# Side-chain swaps in a nanobody modelled against a VapC family toxin

The target was a bacterial VapC family toxin from a type II toxin-antitoxin system. Its site was a largely helical surface with adjoining loops, approached by all three complementarity-determining regions (CDRs) of the nanobody. All structures and effects described here were computed, and none was confirmed by experiment.

Target sequence: MEDKYLIDTNVIIYYLDNRIPKQEIKKVEWIFKNSFNISTITKIEVLGWHKIKENEKKKIAQFINNAKVFYLDSSIEEKSIEIKQKNKIATPDTIIGATAILNNYIVVSRNYRDFTKIEGVRNYNPFENV

Starting nanobody: QVQLVESGGGLVQTGDSLRLSCAASGRLFIYMNPGWFRQAPGKERELVAAIYFGDDTTYYADFAKGRFTISRDNAKNMLYLRMSSLKPEDTAVYYCAAKPGLREDYSPEEMRYWGQGTQVTVSS

In silico complex, binder last:
């Protein structure tokens, strides 16, 4: 079984800002091409980012439109509640972790420490050696 | 993974025009800032022109303003450089390059992908 990924906000922003480490850029781009999955939380955070300039909005929206978006449904909600009961983790991260567990996705994020608290979440941090 | 292949170089005379093409592979190219660079013998690679991904705003090095035109065709995944009024000092290897989009820093060090280059030689 080929690994599949769920991408967090910081990775998307750093990719667009040309800040993914040189040794990881090919893997990150492969993920965008072949396993571009995001939570609705990530969609809101990227497209709602107040620093996006007017002349960038359309292209950034087109980029995000390539992703499969996972919305908060009852199964993700229930799993998020379970994670929240077991861990002191912010609600946005529990939703992302729940989505990843239910879909057997690897979370792509710089903030891997919160996700390592969640039993069953696997993480890829492109910034681990930075 | 983006791959870039230049074409259209050759030997021309002073005053001639020449059109360079760059074929890109991969669907991420349209979210990148592409550009043309050149390197003459014994000199460092320098920016010729670039396009900003957001609105297709163009940037030109001073030596290129008024003589060169950069353009892209996102449907065909192509980048072009039309060069006119060519001079012997334009003799160089010309490279297609690209980087992810938000930063308007077009130094060679910021580029993530490079083509192998196409030679342009302008004789007196």
């Amino acid at each position: 079984m080929e690994d599949k990924y769920l991408i967090d906000t910081n990775v998307i922003i750093y990719y667009l800002d040309n800040r993914i480490p040189k040794q990881e850029i090919k893997k990150v781009e492969w993920i965008f091409k072949n396993s571009f999955n995001i939570s609705t939380i990530t969609k809101i955070e990227v497209l709602g980012w107040h620093k996006i300039k007017e002349n960038e909005k359309k292209k950034i929206a087109q980029f995000i439109n390539n992703a499969k978006v996972f919305y908060l449904d009852s199964s993700i909600e229930e799993k998020s509640i379970e994670i929240k009961q077991k861990n002191k983790i912010a609600t946005p991260d529990t939703i992302i972790g729940a989505t990843a567990i239910l879909n057997n996705y690897i979370v792509v994020s710089r903030n891997y420490r919160d996700f390592t608290k969640i039993e069953g979440v696997r993480n890829y941090n492109p910034f681990e050696n930075v | 993974q983006v791959q870039l292949v230049e074409s259209g170089g050759g030997l021309v005379q002073t005053g001639d025009s020449l059109r360079l093409s760059c074929a890109a592979s991969g669907r991420l190219f349209i979210y990148m800032n592409p550009g043309w660079f050149r390197q003459a013998p014994g000199k460092e690679r320098e920016l010729v022109a670039a396009i900003y991904f957001g609105d297709d705003t163009t940037y030109y090095a001073d030596f290129a303003k008024g003589r060169f035109t950069i353009s892209r065709d996102n449907a065909k995944n192509m980048l072009y450089l039309r060069m006119s009024s060519l001079k012997p000092e334009d003799t160089a290897v010309y490279y297609c390059a690209a980087k992810p989009g938000l930063r308007e820093d077009y130094s060679p060090e910021e580029m993530r992908y490079w083509g192998q280059g196409t030679q342009v030689t302008v004789s007196s």

Numbering is sequential along each chain and follows no antibody scheme. Each variant was compared with its parent, the best design up to that point.

## CDR2 and the target's Asn18 loop

The first swap was Gly54 to Ala in CDR2, where the glycine only grazed target Asn55, Glu56 and Lys59. Against the parent, it likely won on binding and was carried forward. Alanine rested against Glu56, although binder Pro100 lost contact with target Leu16. The added methyl group probably filled a small gap, and may also have steadied the loop.

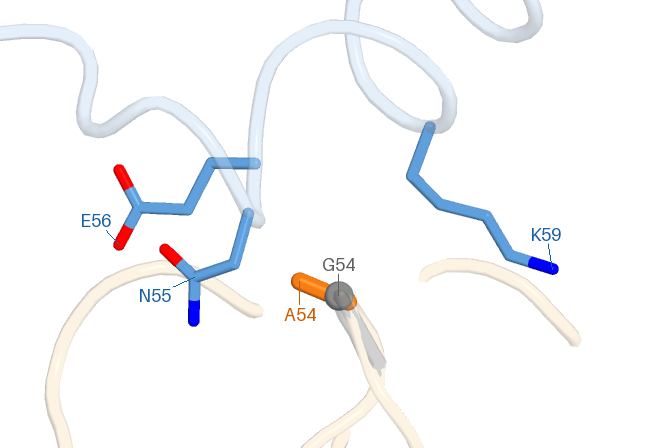
Gly54 to Ala beside target Asn55, Glu56 and Lys59, with the old side chain gray, the new one orange and target residues blue. Here and below, any dashes link polar atoms that lie close in one sampled model; a bond that most other predictions lack is treated as absent in the text.

In CDR3, Glu110 hydrogen-bonded to target Asn18 through both backbone and side chain. Swapping it to His was predicted to leave a poorer binder. Only the backbone bond survived, suggesting that the carboxylate was the better partner for the asparagine amide.

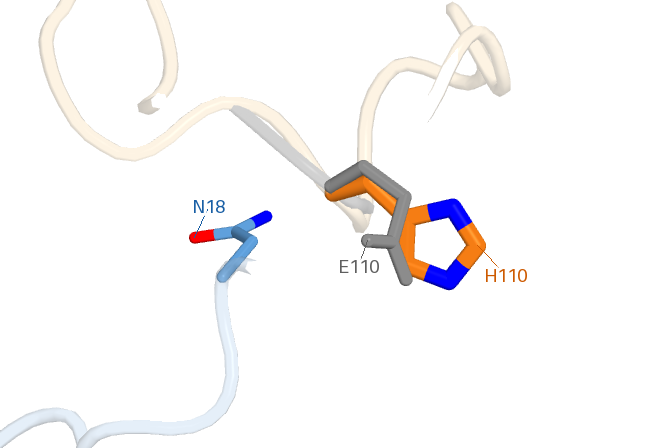
Glu110 to His, shown with target Asn18.

Arg112 to Met replaced a CDR3 side chain that hydrogen-bonded to target Asn18 and the backbones of Asn18 and Ile20, and also touched Ile25. The modelled hold on the target became much looser. Methionine lay against Lys22 and Ile25 but made none of those bonds, and nonpolar contact apparently could not replace them.

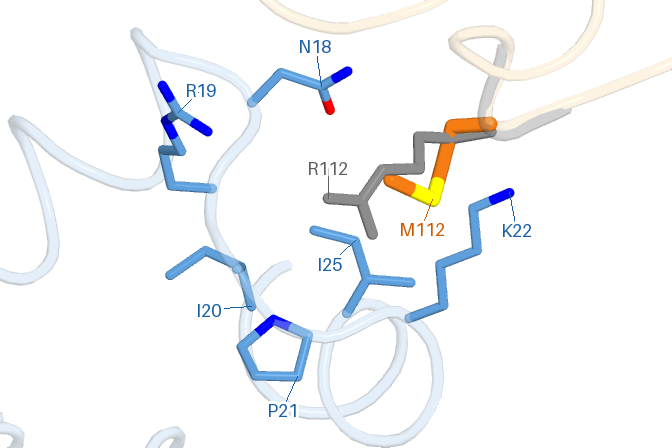
Arg112 to Met beside target Asn18, Ile20, Lys22 and Ile25.

## CDR2 along the helix bearing Glu56 and Lys59

Binder Phe53, which leaned on target Lys59, was swapped to Leu. In silico, affinity declined relative to the parent. Leucine still reached Lys59, but among several shifts elsewhere, binder Tyr52 no longer nestled against target Glu56. A flat ring may suit the lysine's long hydrocarbon stem better than a branched chain does.

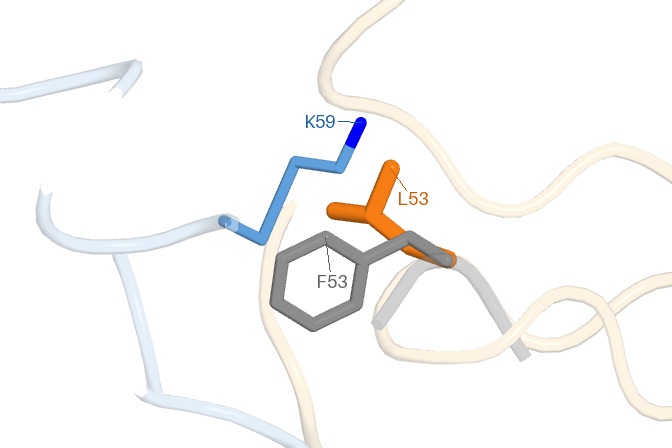
Phe53 to Leu, shown with target Lys59.

Asp55 to Glu lengthened a binder side chain that hydrogen-bonded to target Asn55. With this swap, predicted binding went down sharply. Glutamate touched Asn55 without bonding to it, and a salt bridge gained between binder Glu110 and target Arg19 did not compensate. Since the charge was unchanged, the extra methylene probably misplaced the carboxylate.

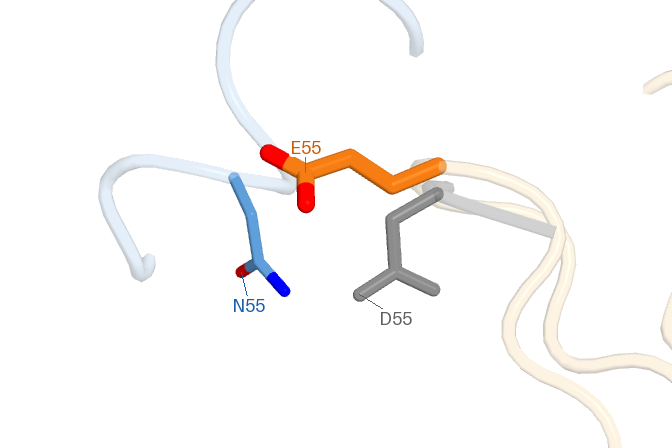
Asp55 to Glu, shown with target Asn55.

Binder Tyr52, which lay against target Glu56 and hydrogen-bonded to it, was swapped to Trp. This variant likely lost to the parent on binding by a wide margin. The tryptophan could not be placed reliably, so its contacts were unknown. Its greater bulk and lack of a hydroxyl were both plausible causes.

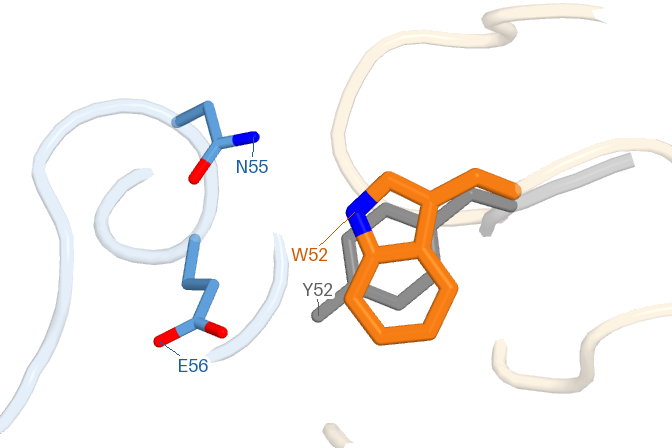
Tyr52 to Trp beside target Asn55 and Glu56.

Phe53 to Gln put a polar amide in place of the binder ring resting on target Lys59. It was predicted to leave a much poorer binder. Glutamine scarcely reached the lysine, and Tyr52 again lost its close fit with target Glu56. Together with the leucine variant, this suggested a need for broad nonpolar surface here.

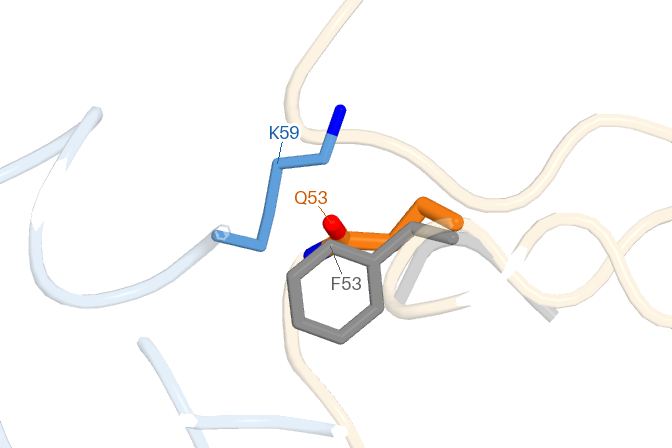
Phe53 to Gln, shown with target Lys59.

## CDR3 and CDR1 across the site

Arg112 to Glu reversed the charge of the binder residue bonded to target Asn18 and Ile20. The computed hold was far looser. Glutamate touched only Ile25, and binder Glu110 also lost its side-chain bond to Asn18. A carboxylate cannot donate hydrogen bonds to backbone carbonyls as arginine does, which probably explained much of the loss.

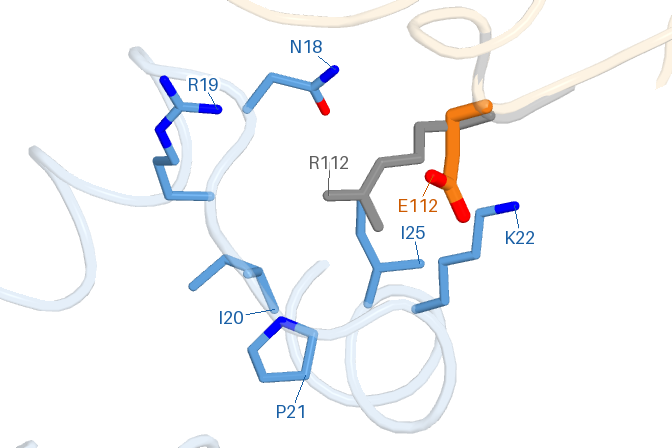
Arg112 to Glu beside target Asn18, Ile20 and Ile25.

In CDR1, Tyr31 sat against target Lys59, Gln62 and Phe63 and hydrogen-bonded to Asn66. When it was swapped to Phe, affinity in silico was on par with the parent, and tyrosine was kept. The ring retained all three packing partners, so the lost bond to Asn66 appeared to contribute little.

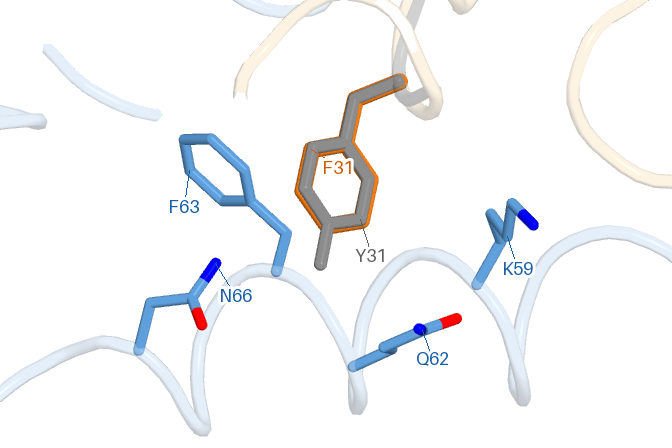
Tyr31 to Phe among target Lys59, Gln62, Phe63 and Asn66.

Tyr113 to Trp enlarged a CDR3 ring that touched target Glu29 and hydrogen-bonded to it. Predicted binding stayed about where it was, and the swap was not adopted. Tryptophan preserved the bond and additionally reached Ile25 and Lys26, but that extra surface brought no evident benefit.

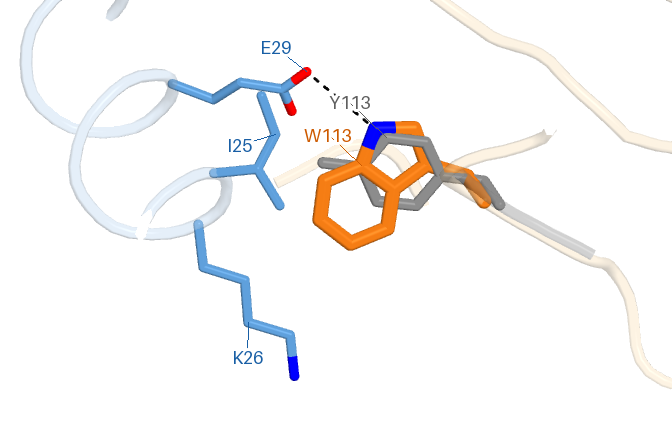
Tyr113 to Trp beside target Ile25, Lys26 and Glu29.

Leu102 in CDR3, which touched target Leu16 and Glu56 and shared a backbone hydrogen bond with Leu16, was swapped to Met. The variant likely won on binding and became the parent. Methionine kept those contacts and added Trp49, Ile52 and Ile60, while binder Glu110 gained a salt bridge to target Arg19. The longer, flexible chain probably reached further into a hydrophobic recess.

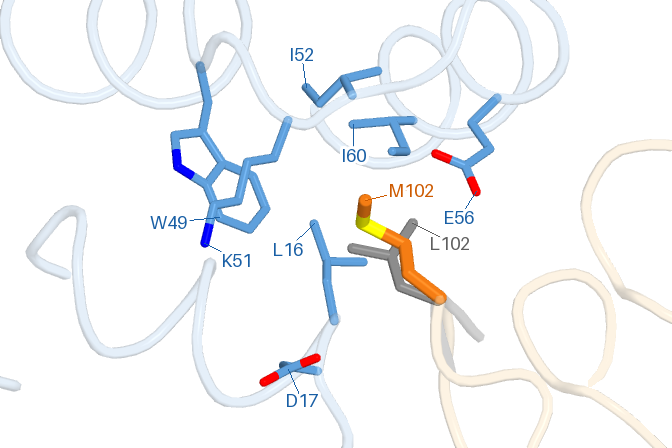
Leu102 to Met among target Leu16, Trp49, Ile52, Glu56 and Ile60.

Tyr113 to His placed a smaller ring at the binder position bonded to target Glu29. It was predicted to give a better binder and was carried forward. Histidine kept the hydrogen bond but no longer lay against Glu29. Nearby, binder Glu109 gained a backbone bond to target Lys22, and Arg112 settled against that lysine, despite their like charges, while releasing target Ile20. These mixed changes did not clearly explain the gain.

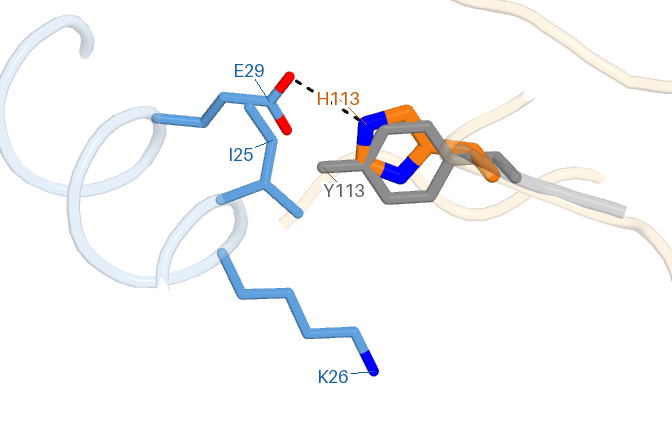
Tyr113 to His beside target Ile25, Lys26 and Glu29.

## Contacts around target Leu16, Lys59 and Asn18

Gly101 in CDR3, which only brushed target Leu16, was swapped to Gln. The modelled hold loosened greatly. Glutamine made fuller contact with Leu16, but binder Tyr31 lost target Lys59. A side chain here may have crowded the interface or disturbed a backbone shape that favors glycine.

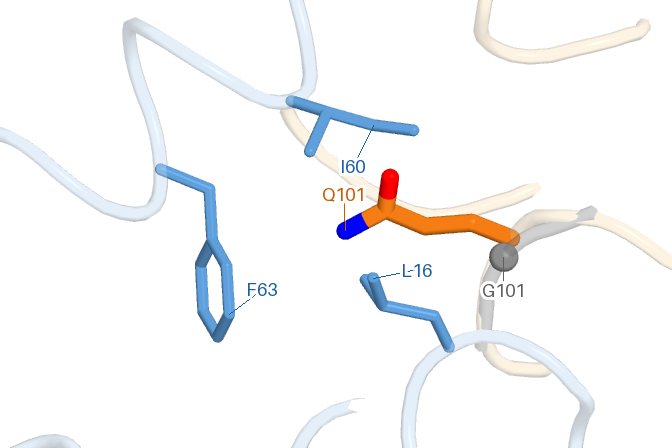
Gly101 to Gln beside target Leu16, Ile60 and Phe63.

Phe53 to Gln was tested again in the current parent, where the ring touched target Ile60 as well as Lys59. In silico, affinity declined steeply. Glutamine made only marginal contact with Lys59, and binder Leu28, Tyr52 and Met102 lost packing with target Phe63, Glu56 and Trp49, respectively. The ring therefore seemed to help seat the other loops too.

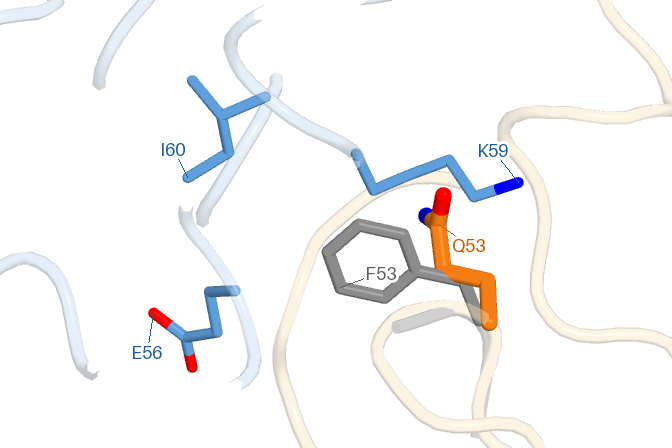
Phe53 to Gln beside target Glu56, Lys59 and Ile60.

Gly101 to Tyr introduced a ring where the binder had lightly touched target Leu16. Predicted binding went down markedly. Tyrosine contacted Leu16 and Ile60 and formed a backbone bond with Leu16, but binder Leu28, Tyr31 and Phe53 lost target Phe32, Lys59 and Ile60, respectively. As with glutamine, the added bulk appeared to displace more useful contacts.

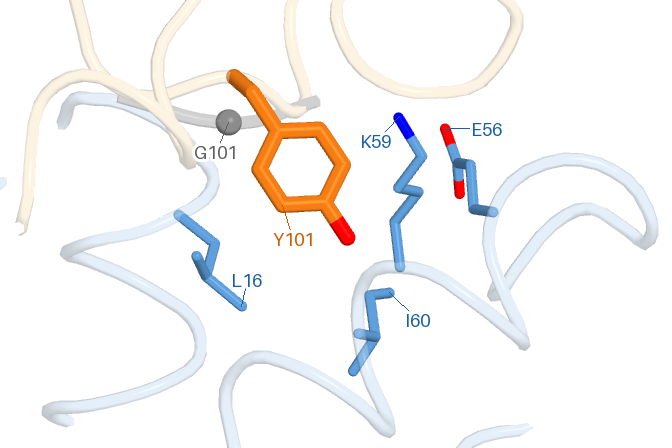
Gly101 to Tyr among target Leu16, Glu56, Lys59 and Ile60.

Tyr31 to Gly removed the binder side chain spanning target Lys59, Gln62, Phe63 and Asn66. Against the parent, it likely lost heavily on binding. Glycine made no lasting contact, and binder Leu28 came away from target Phe32 and Phe63. Because phenylalanine had been tolerated, the ring was probably the important part of this tyrosine.

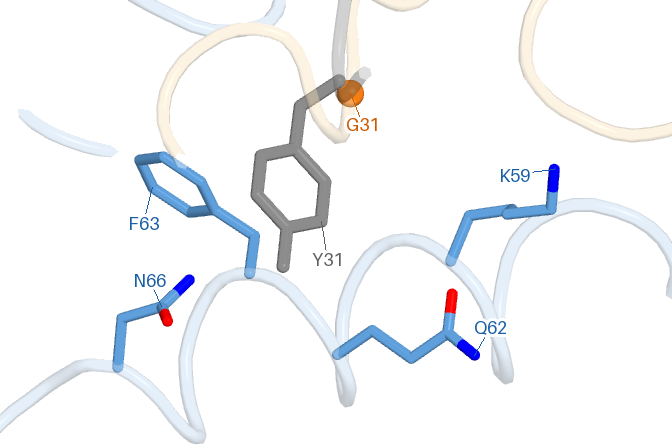
Tyr31 to Gly beside target Lys59, Gln62, Phe63 and Asn66.

Binder Arg112, now touching target Lys22 and bonded to the backbone and side chain of Asn18, was swapped to Thr. This was predicted to leave a far poorer binder. Threonine only skimmed Asn18 and Ile25 and was presumably too short to bond there. Like methionine and glutamate, it gave up the hydrogen bonds to Asn18.

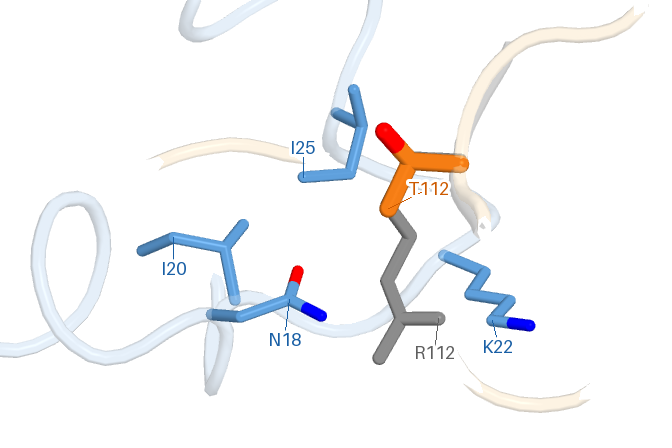
Arg112 to Thr beside target Asn18, Ile20, Lys22 and Ile25.

## The resulting interface

The best design combined Gly54 to Ala, Leu102 to Met and Tyr113 to His. It was predicted to bind far better than the starting nanobody, and its interface was modelled with confidence.

Final nanobody: QVQLVESGGGLVQTGDSLRLSCAASGRLFIYMNPGWFRQAPGKERELVAAIYFADDTTYYADFAKGRFTISRDNAKNMLYLRMSSLKPEDTAVYYCAAKPGMREDYSPEEMRHWGQGTQVTVSS

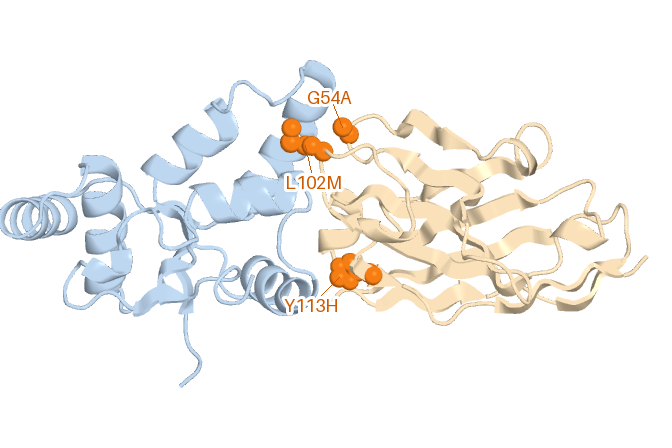
The whole final complex, with the target pale blue, the binder pale orange and the side chains that differ from the start as orange spheres.

At the target's Asn18 loop, the predictions favored precise hydrogen bonding from binder Arg112 and Glu110. Along the target helix from Asn55 to Asn66, they favored an aromatic ring at binder position 31, with or without a hydroxyl, together with Tyr52, Phe53, a small Ala54 and the short acid Asp55. The recess lined by target Trp49, Ile52 and Ile60 was best served by a flexible, nonpolar methionine at 102. Opposite target Glu29, histidine at 113 was preferred to larger rings.

The predictions argued against replacing Gly101 with a bulky residue, enlarging Tyr52, lengthening Asp55, removing the rings at 31 or 53, or giving up the side-chain bonds to target Asn18. Added contact was not enough in itself, particularly when neighboring binder residues lost theirs.